# Mutating a minibinder against a Vibrio DUF6176 family protein

The target is a DUF6176 family protein from Vibrio: MEVAAGLIKLQTSHQETLAEWQQRMNESVEQVTASLKNEQVMVESWFKLEIESNSYLLWYMRAESLEKAVQAFQASTAEIDIFHMQSIVKMAEGSEQIFAQPLLDFSA

The starting binder: SEPEFTKEEMYKMVEELERFLEKNKEKFKEIDEDLYEYALEIVEAAKEIIENNPDDNEEAGRMLAKAFFYFFFAFLLNQ

Folding the sequences together gives this model.
Amino acid sequence: MEVAAGLIKLQTSHQETLAEWQQRMNESVEQVTASLKNEQVMVESWFKLEIESNSYLLWYMRAESLEKAVQAFQASTAEIDIFHMQSIVKMAEGSEQIFAQPLLDFSA
Amino acid sequence: SEPEFTKEEMYKMVEELERFLEKNKEKFKEIDEDLYEYALEIVEAAKEIIENNPDDNEEAGRMLAKAFFYFFFAFLLNQ
């Protein structure tokens, strides 16, 4: 099992796209679940947080292999995966990412 | 249905990707000697699609989104 997390800074005017993204993803649980299984991703979580005056998406992933998960996601032609990619890119402020250093990873 | 990206959004995204590539040129070369040139080819191909298909932004938008995640994942896996 491998884990990753990071921050994506959001554009000031992200709210409409964020709401549409969240709604579509929640309405498409079967498609999302099929995508996660194809990627061998066990957990994927997205959070919104504020740091000072900026908004960020915090993402977390736990996968069998991050490299294989990335390869499967990039090769995907699934409509929900394309919608997800496009929504994130449309909301993002710039192309730079902040990646977390994994320190501890426990599960029950 | 709305378009995934406007023409203005696509050009802004290209500018951000180009700036990102230039800023991180040495890091790309550390990952793989030819990675910077390949990344630049992807961005140039996206610009060509935008210019040749001004009223059909669907394919260009898909390509730009995949380019963004390509660079994102290259950095994630090589930290």
């Amino acid at each position: 099992m491998e884990v990753a997390a990071g921050l994506i800074k959001l554009q000031t005017s992200h709210q409409e796209t964020l709401a549409e993204w969240q709604q579509r993803m929640n309405e498409s649980v079967e498609q999302v679940t099929a995508s996660l299984k194809n990627e061998q991703v066990m957990v994927e979580s997205w959070f919104k947080l504020e740091i000072e005056s900026n908004s960020y998406l915090l993402w977390y992933m736990r996968a069998e292999s991050l490299e294989k998960a990335v390869q499967a996601f990039q090769a995907s032609t699934a409509e929900i995966d394309i919608f997800h990619m496009q929504s994130i890119v449309k909301m993002a402020e710039g192309s730079e990412q902040i990646f977390a250093q994994p320190l501890l990873d426990f599960s029950a | 249905s709305e378009p995934e990206f406007t023409k203005e959004e696509m050009y802004k995204m290209v500018e951000e990707l180009e700036r990102f590539l230039e800023k991180n040129k040495e890091k790309f070369k550390e990952i793989d000697e030819d990675l910077y040139e390949y990344a630049l080819e992807i961005v140039e191909a996206a610009k060509e699609i935008i210019e040749n298909n001004p009223d059909d932004n669907e394919e260009a938008g898909r390509m730009l989104a995949k380019a963004f995640f390509y660079f994102f994942f290259a950095f994630l896996l090589n930290q």

Every structure and binding outcome here is a computed prediction, and none has been measured.

## Helix 3 and the target's nonpolar surface

The opening round tries F69L. In helix 3 of the binder, F69 lies against the target's F73, M85, I88 and V89. The predicted affinity of F69L trails that of the starting design, which remains the lead. Leucine reaches only M85 and V89, so it is probably too small for this greasy patch.

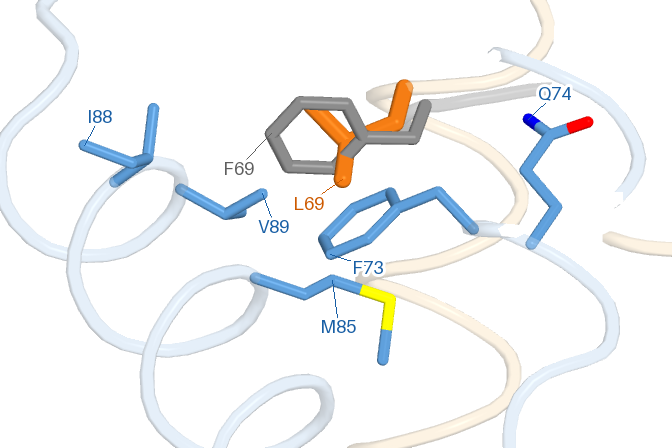
F69L beside the target's F73, M85, I88 and V89, with the old side chain gray, the new one orange and target residues blue. Throughout, dashed lines are the polar contacts of just the one model drawn; the text goes by what most predictions agree on, which may be fewer bonds.

Next comes E2Y/K66N/F73Y. The binder's E2 has no steady partner, its K66 touches M85 and hydrogen-bonds to the target backbone at Q74 and S76, and its F73 meets the target's V70 and F73. The prediction: no real change in binding, so the lead stays. Y2 settles against E79, I82, F83 and Q86, and Y73 adds Q74, but N66 loses both hydrogen bonds. Gains and losses may cancel.

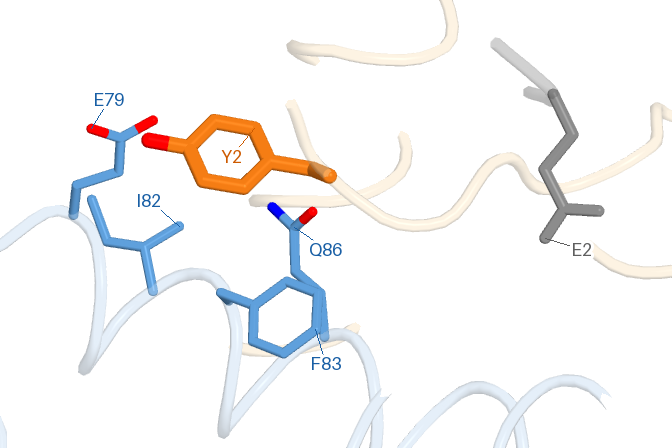
E2Y near the target's E79, I82, F83 and Q86, with the old binder laid onto the new pose.

F69W returns to the phenylalanine facing the target's F73, M85, I88 and V89. With this variant, binding is expected to stay level, and F69 is retained. Tryptophan misses the target's F73 but, unlike leucine, keeps I88, and it hydrogen-bonds to the M85 backbone. That may offset the backbone bonds that the binder's K66 loses.

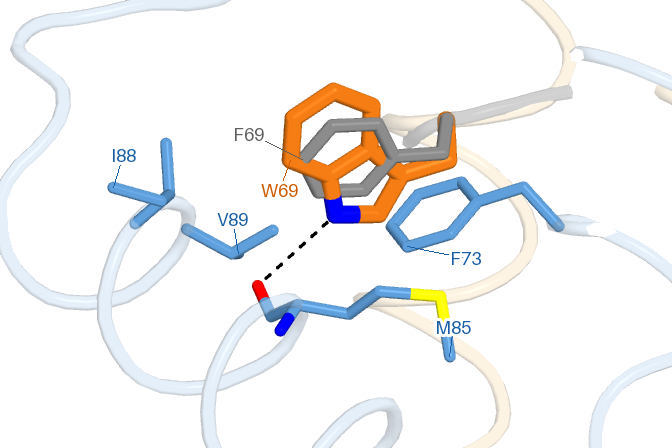
F69W with the target's F73, M85, I88 and V89.

## The middle of helix 3

F72N replaces a binder ring that rests on the target's W59, Q97 and F99. Relative to the current lead, it makes the predicted interaction stronger and is carried forward. Asparagine gives up W59, keeps the other two and hydrogen-bonds to the backbone of S95 and Q97. This target loop seems to offer backbone partners that a small amide can use and a phenyl ring cannot.

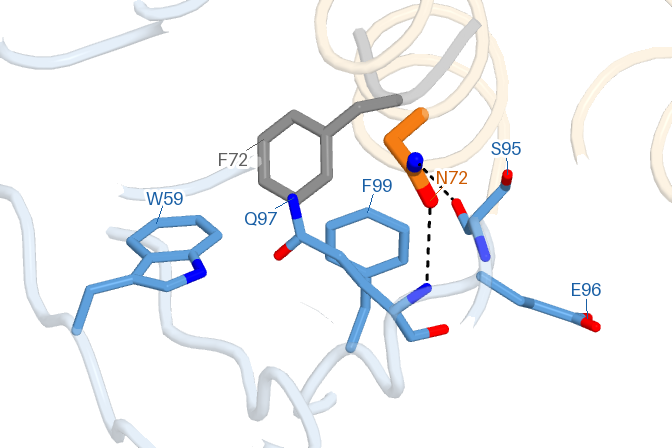
F72N among the target's W59, S95, Q97 and F99.

One turn earlier, F68W alters a residue touching the target's V89, A92 and S95. Its computed effect on binding is neutral, and it is set aside. The indole adds I8, I88 and Q97, plus a hydrogen bond to the G94 backbone. The contacts don't explain why this brings no gain.

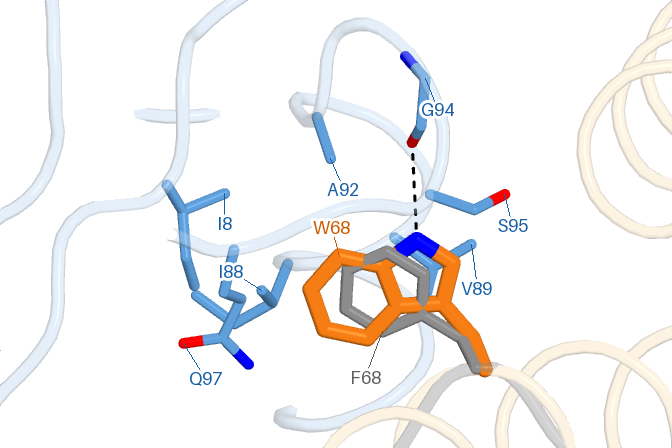
F68W with the target's I8, I88, V89, A92, G94, S95 and Q97.

The next round models F73N, at the binder ring that meets the target's V70 and F73. It appears to enhance predicted binding and joins the lead. Asparagine keeps only V70, and the binder's K66 loses a hydrogen bond to Q74. The ring is evidently dispensable, but the contacts offer no reason for the improvement.

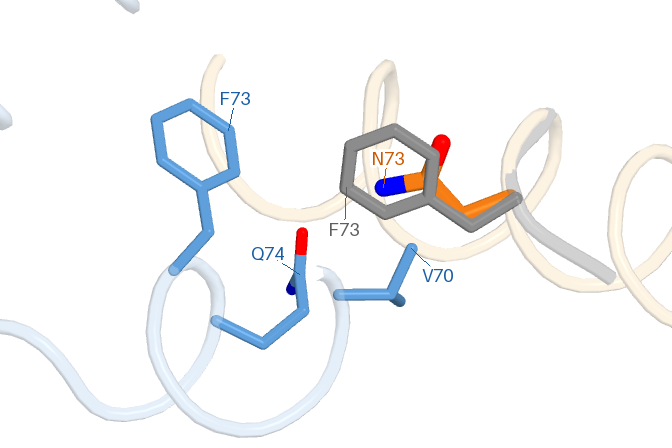
F73N near the target's V70, F73 and Q74.

## The binder's ends and helix 1

E2L/G61T changes two binder residues that only graze the target, E2 at F83 and G61 at Q86. Its predicted affinity exceeds the current lead's, and both mutations stay. L2 sits on I82 and F83, while T61 still hardly reaches Q86. Hydrogen bonds appear from the binder's S1, K66 and Q79 to the target's R24, Q74 and A100, respectively. Leucine plausibly suits that nonpolar pair better than glutamate, though neither mutation is tested alone.

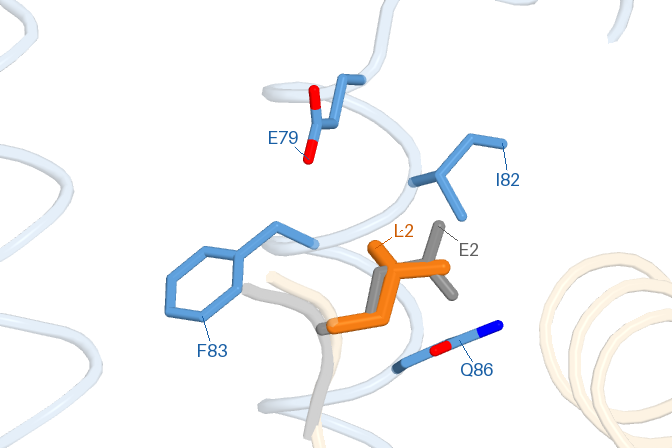
E2L beside the target's E79, I82, F83 and Q86.

In helix 1, E16N removes a negative charge near the target's E93, from a residue that touches G94 and makes a backbone hydrogen bond to S95. The forecast: unchanged binding, and the same lead. Asparagine preserves both contacts, so the repulsion probably costs little.

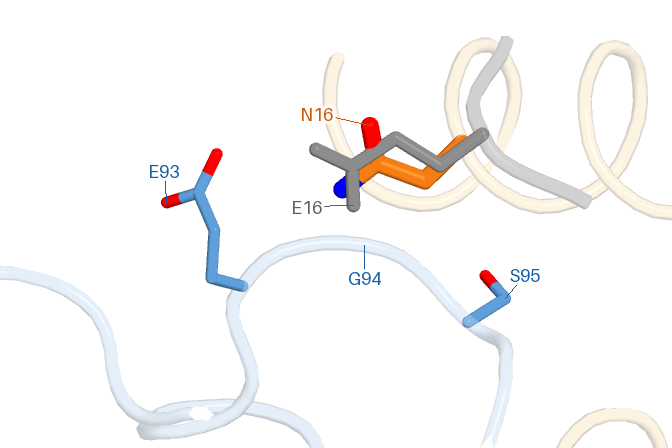
E16N next to the target's E93, G94 and S95.

N24Y enlarges a binder residue that just brushes the target's E96. Binding is expected to hold level, so the mutation is dropped. Tyrosine leans on E96 and hydrogen-bonds to it, but such a bond may do little better than the water it displaces.

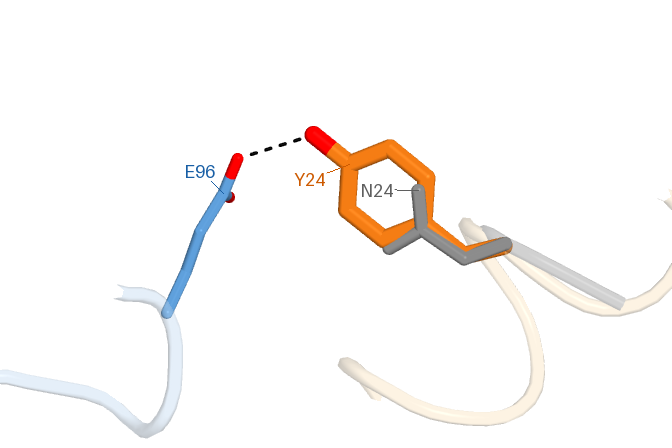
N24Y and the target's E96.

At the binder's C-terminus, Q79I replaces a glutamine that hydrogen-bonds to the backbone of the target's A100. It makes the predicted interaction far weaker than the current lead's and is discarded. Isoleucine touches F99, but its side chain cannot hydrogen-bond, and the binder's E16 also loses its bond to S95. The polar anchor at A100 seems worth more than the nonpolar contact.

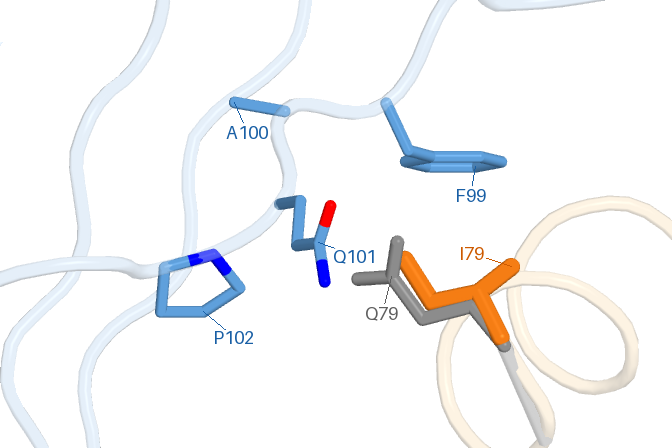
Q79I with the target's F99, A100, Q101 and P102.

Back in helix 1, M13L changes a residue resting on the target's V89. The computed effect is favorable, and this becomes the lead. Leucine keeps V89, while the binder's F5 regains V89 and its T61 meets Q86, although the bond from E16 to S95 goes. A less flexible side chain may tidy the cluster around V89.

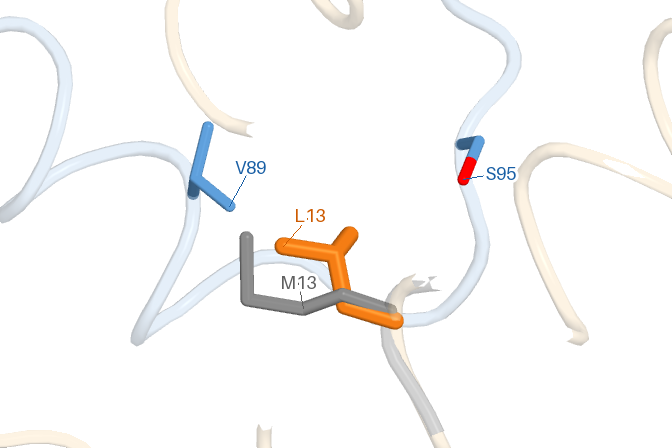
M13L near the target's V89 and S95.

## Along the target's loop at G94

E16N/F68W/F75L combines three binder sites: E16 by the target's E93 and G94, F68 on V89, A92 and S95, and F75 on F99. In the model it appears to enhance binding, and all three are carried forward. N16 keeps G94 without the like charge, W68 again spreads out and bonds to the G94 backbone, and L75 nearly lets go of F99. E16N and F68W were each neutral on earlier leads, so the gain could come from F75L, the combination or the changed background.

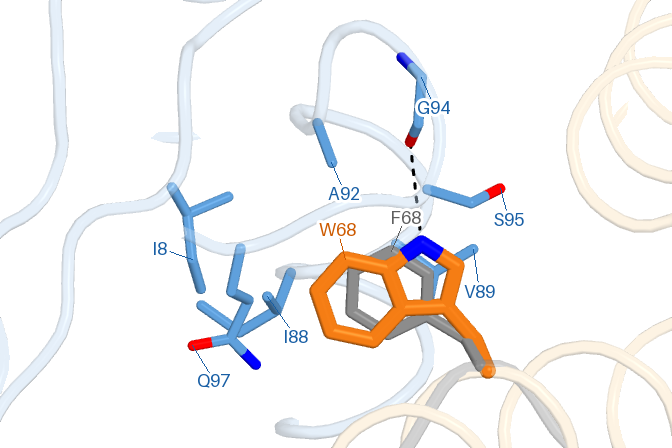
F68W among the target's I8, I88, V89, A92, G94, S95 and Q97.

## The start of helix 3 and the periphery

D55E/A65S pairs a binder loop residue lacking steady target contacts with an alanine nestled against the target's M85, Q86 and V89. Predicted affinity about equals that of the current lead, which stands. E55 finds no partner, and S65 keeps all three neighbors, presumably because serine is nearly as small as alanine.

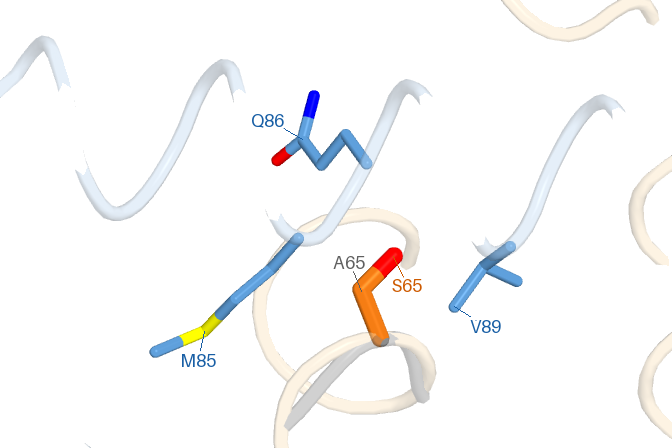
A65S against the target's M85, Q86 and V89.

A65M/N72H changes that same alanine and the asparagine bonded to the target backbone at S95 and Q97. The prediction: a far worse binder, so neither is kept. M65 reaches I82, which the binder's R62 loses. H72 makes neither backbone bond, and W68 loses A92 and its bond to G94. Crowding at 65 and the missing bonds could both contribute.

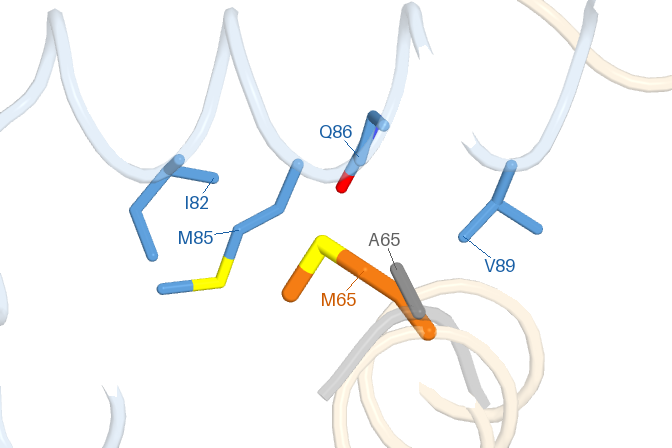
A65M with the target's I82, M85, Q86 and V89.

K12A shortens a helix 1 lysine with no steady hold on the target. Binding is expected to stay where it is, and the lead is unchanged. Alanine makes no lasting contact either, as befits a position outside the interface.

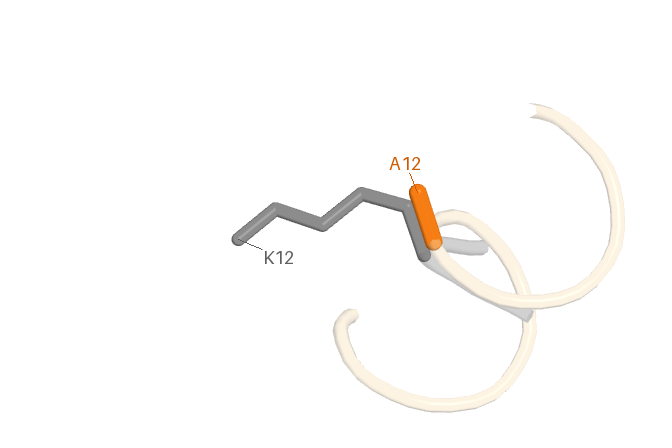
K12A, with no target residue close enough to be drawn.

In N24Y/K25R/R62Y, the binder's N24 skims the target's E96, K25 has no steady partner, and R62 rests on I82. The set makes the predicted interaction neither stronger nor weaker and is not adopted. Y24 again bonds to E96, R25 stays free, and Y62 takes over I82, apparently an even exchange.

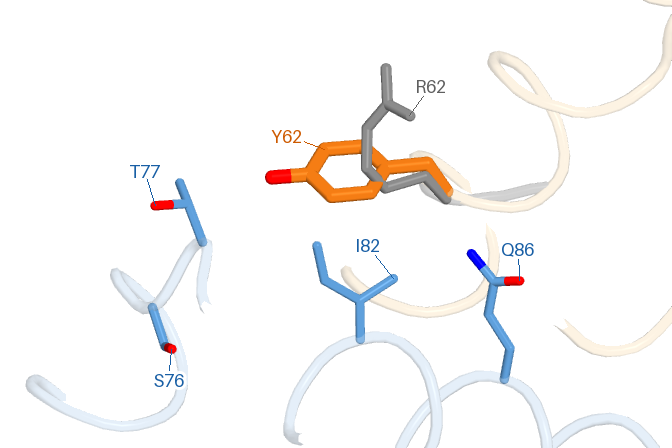
R62Y near the target's S76, T77, I82 and Q86.

A65Y puts a ring in place of the alanine facing the target's M85, Q86 and V89. Its modeled effect on binding is detrimental, so A65 remains. Tyrosine touches the same residues, but the binder's T61 loses Q86, R62 loses I82, and K66 loses its bond to S76. The bulk probably nudges this end of helix 3 away.

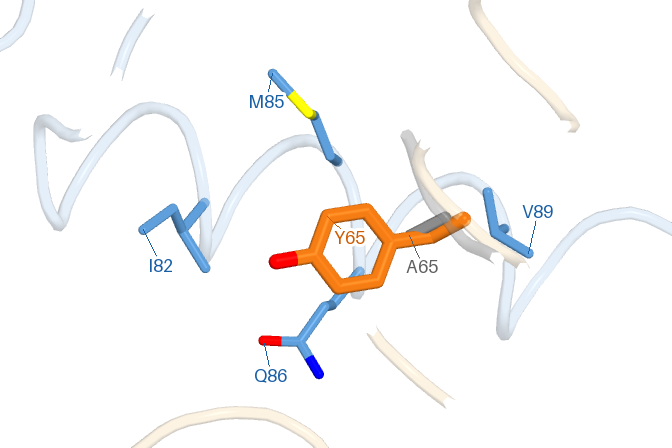
A65Y beside the target's I82, M85, Q86 and V89.

## What this target wants

The best design carries E2L/M13L/E16N/G61T/F68W/F72N/F73N/F75L, and its predicted binding is far better than the starting design's: SLPEFTKEEMYKLVENLERFLEKNKEKFKEIDEDLYEYALEIVEAAKEIIENNPDDNEEATRMLAKAWFYFNNALLLNQ

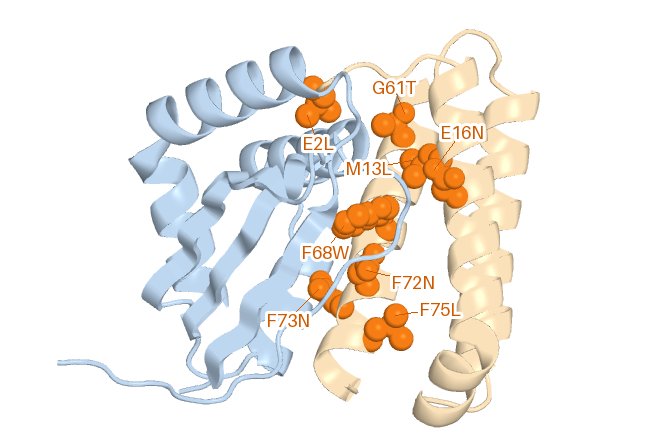
The final complex, with the target pale blue, the binder pale orange and side chains that differ from the start as orange spheres.

The predictions favor nonpolar cover for the target's helix from I82 to V89: a large aromatic at binder position 69, leucine at 13, and a small residue at 65. Leucine at 2 and tryptophan at 68 fit too, though each helped only alongside other mutations. The binder's L76 and L77, never varied, extend the nonpolar contact to the target's W59, F99 and V70.

Along the target's backbone, the models favor hydrogen-bonding side chains, with asparagine at binder position 72 for S95 and Q97, and glutamine at 79 for A100. The binder's K66 similarly holds Q74 and S76, and its E9 and K23 form salt bridges with K90 and E96. Asparagine also beats phenylalanine at binder position 73, for unclear reasons.

The predictions argue against bulk at 65, shrinking 69 to leucine, and trading away the polar anchor at 79 or, probably, 72. The changes tried at binder positions 12, 24, 25 and 55 offer little.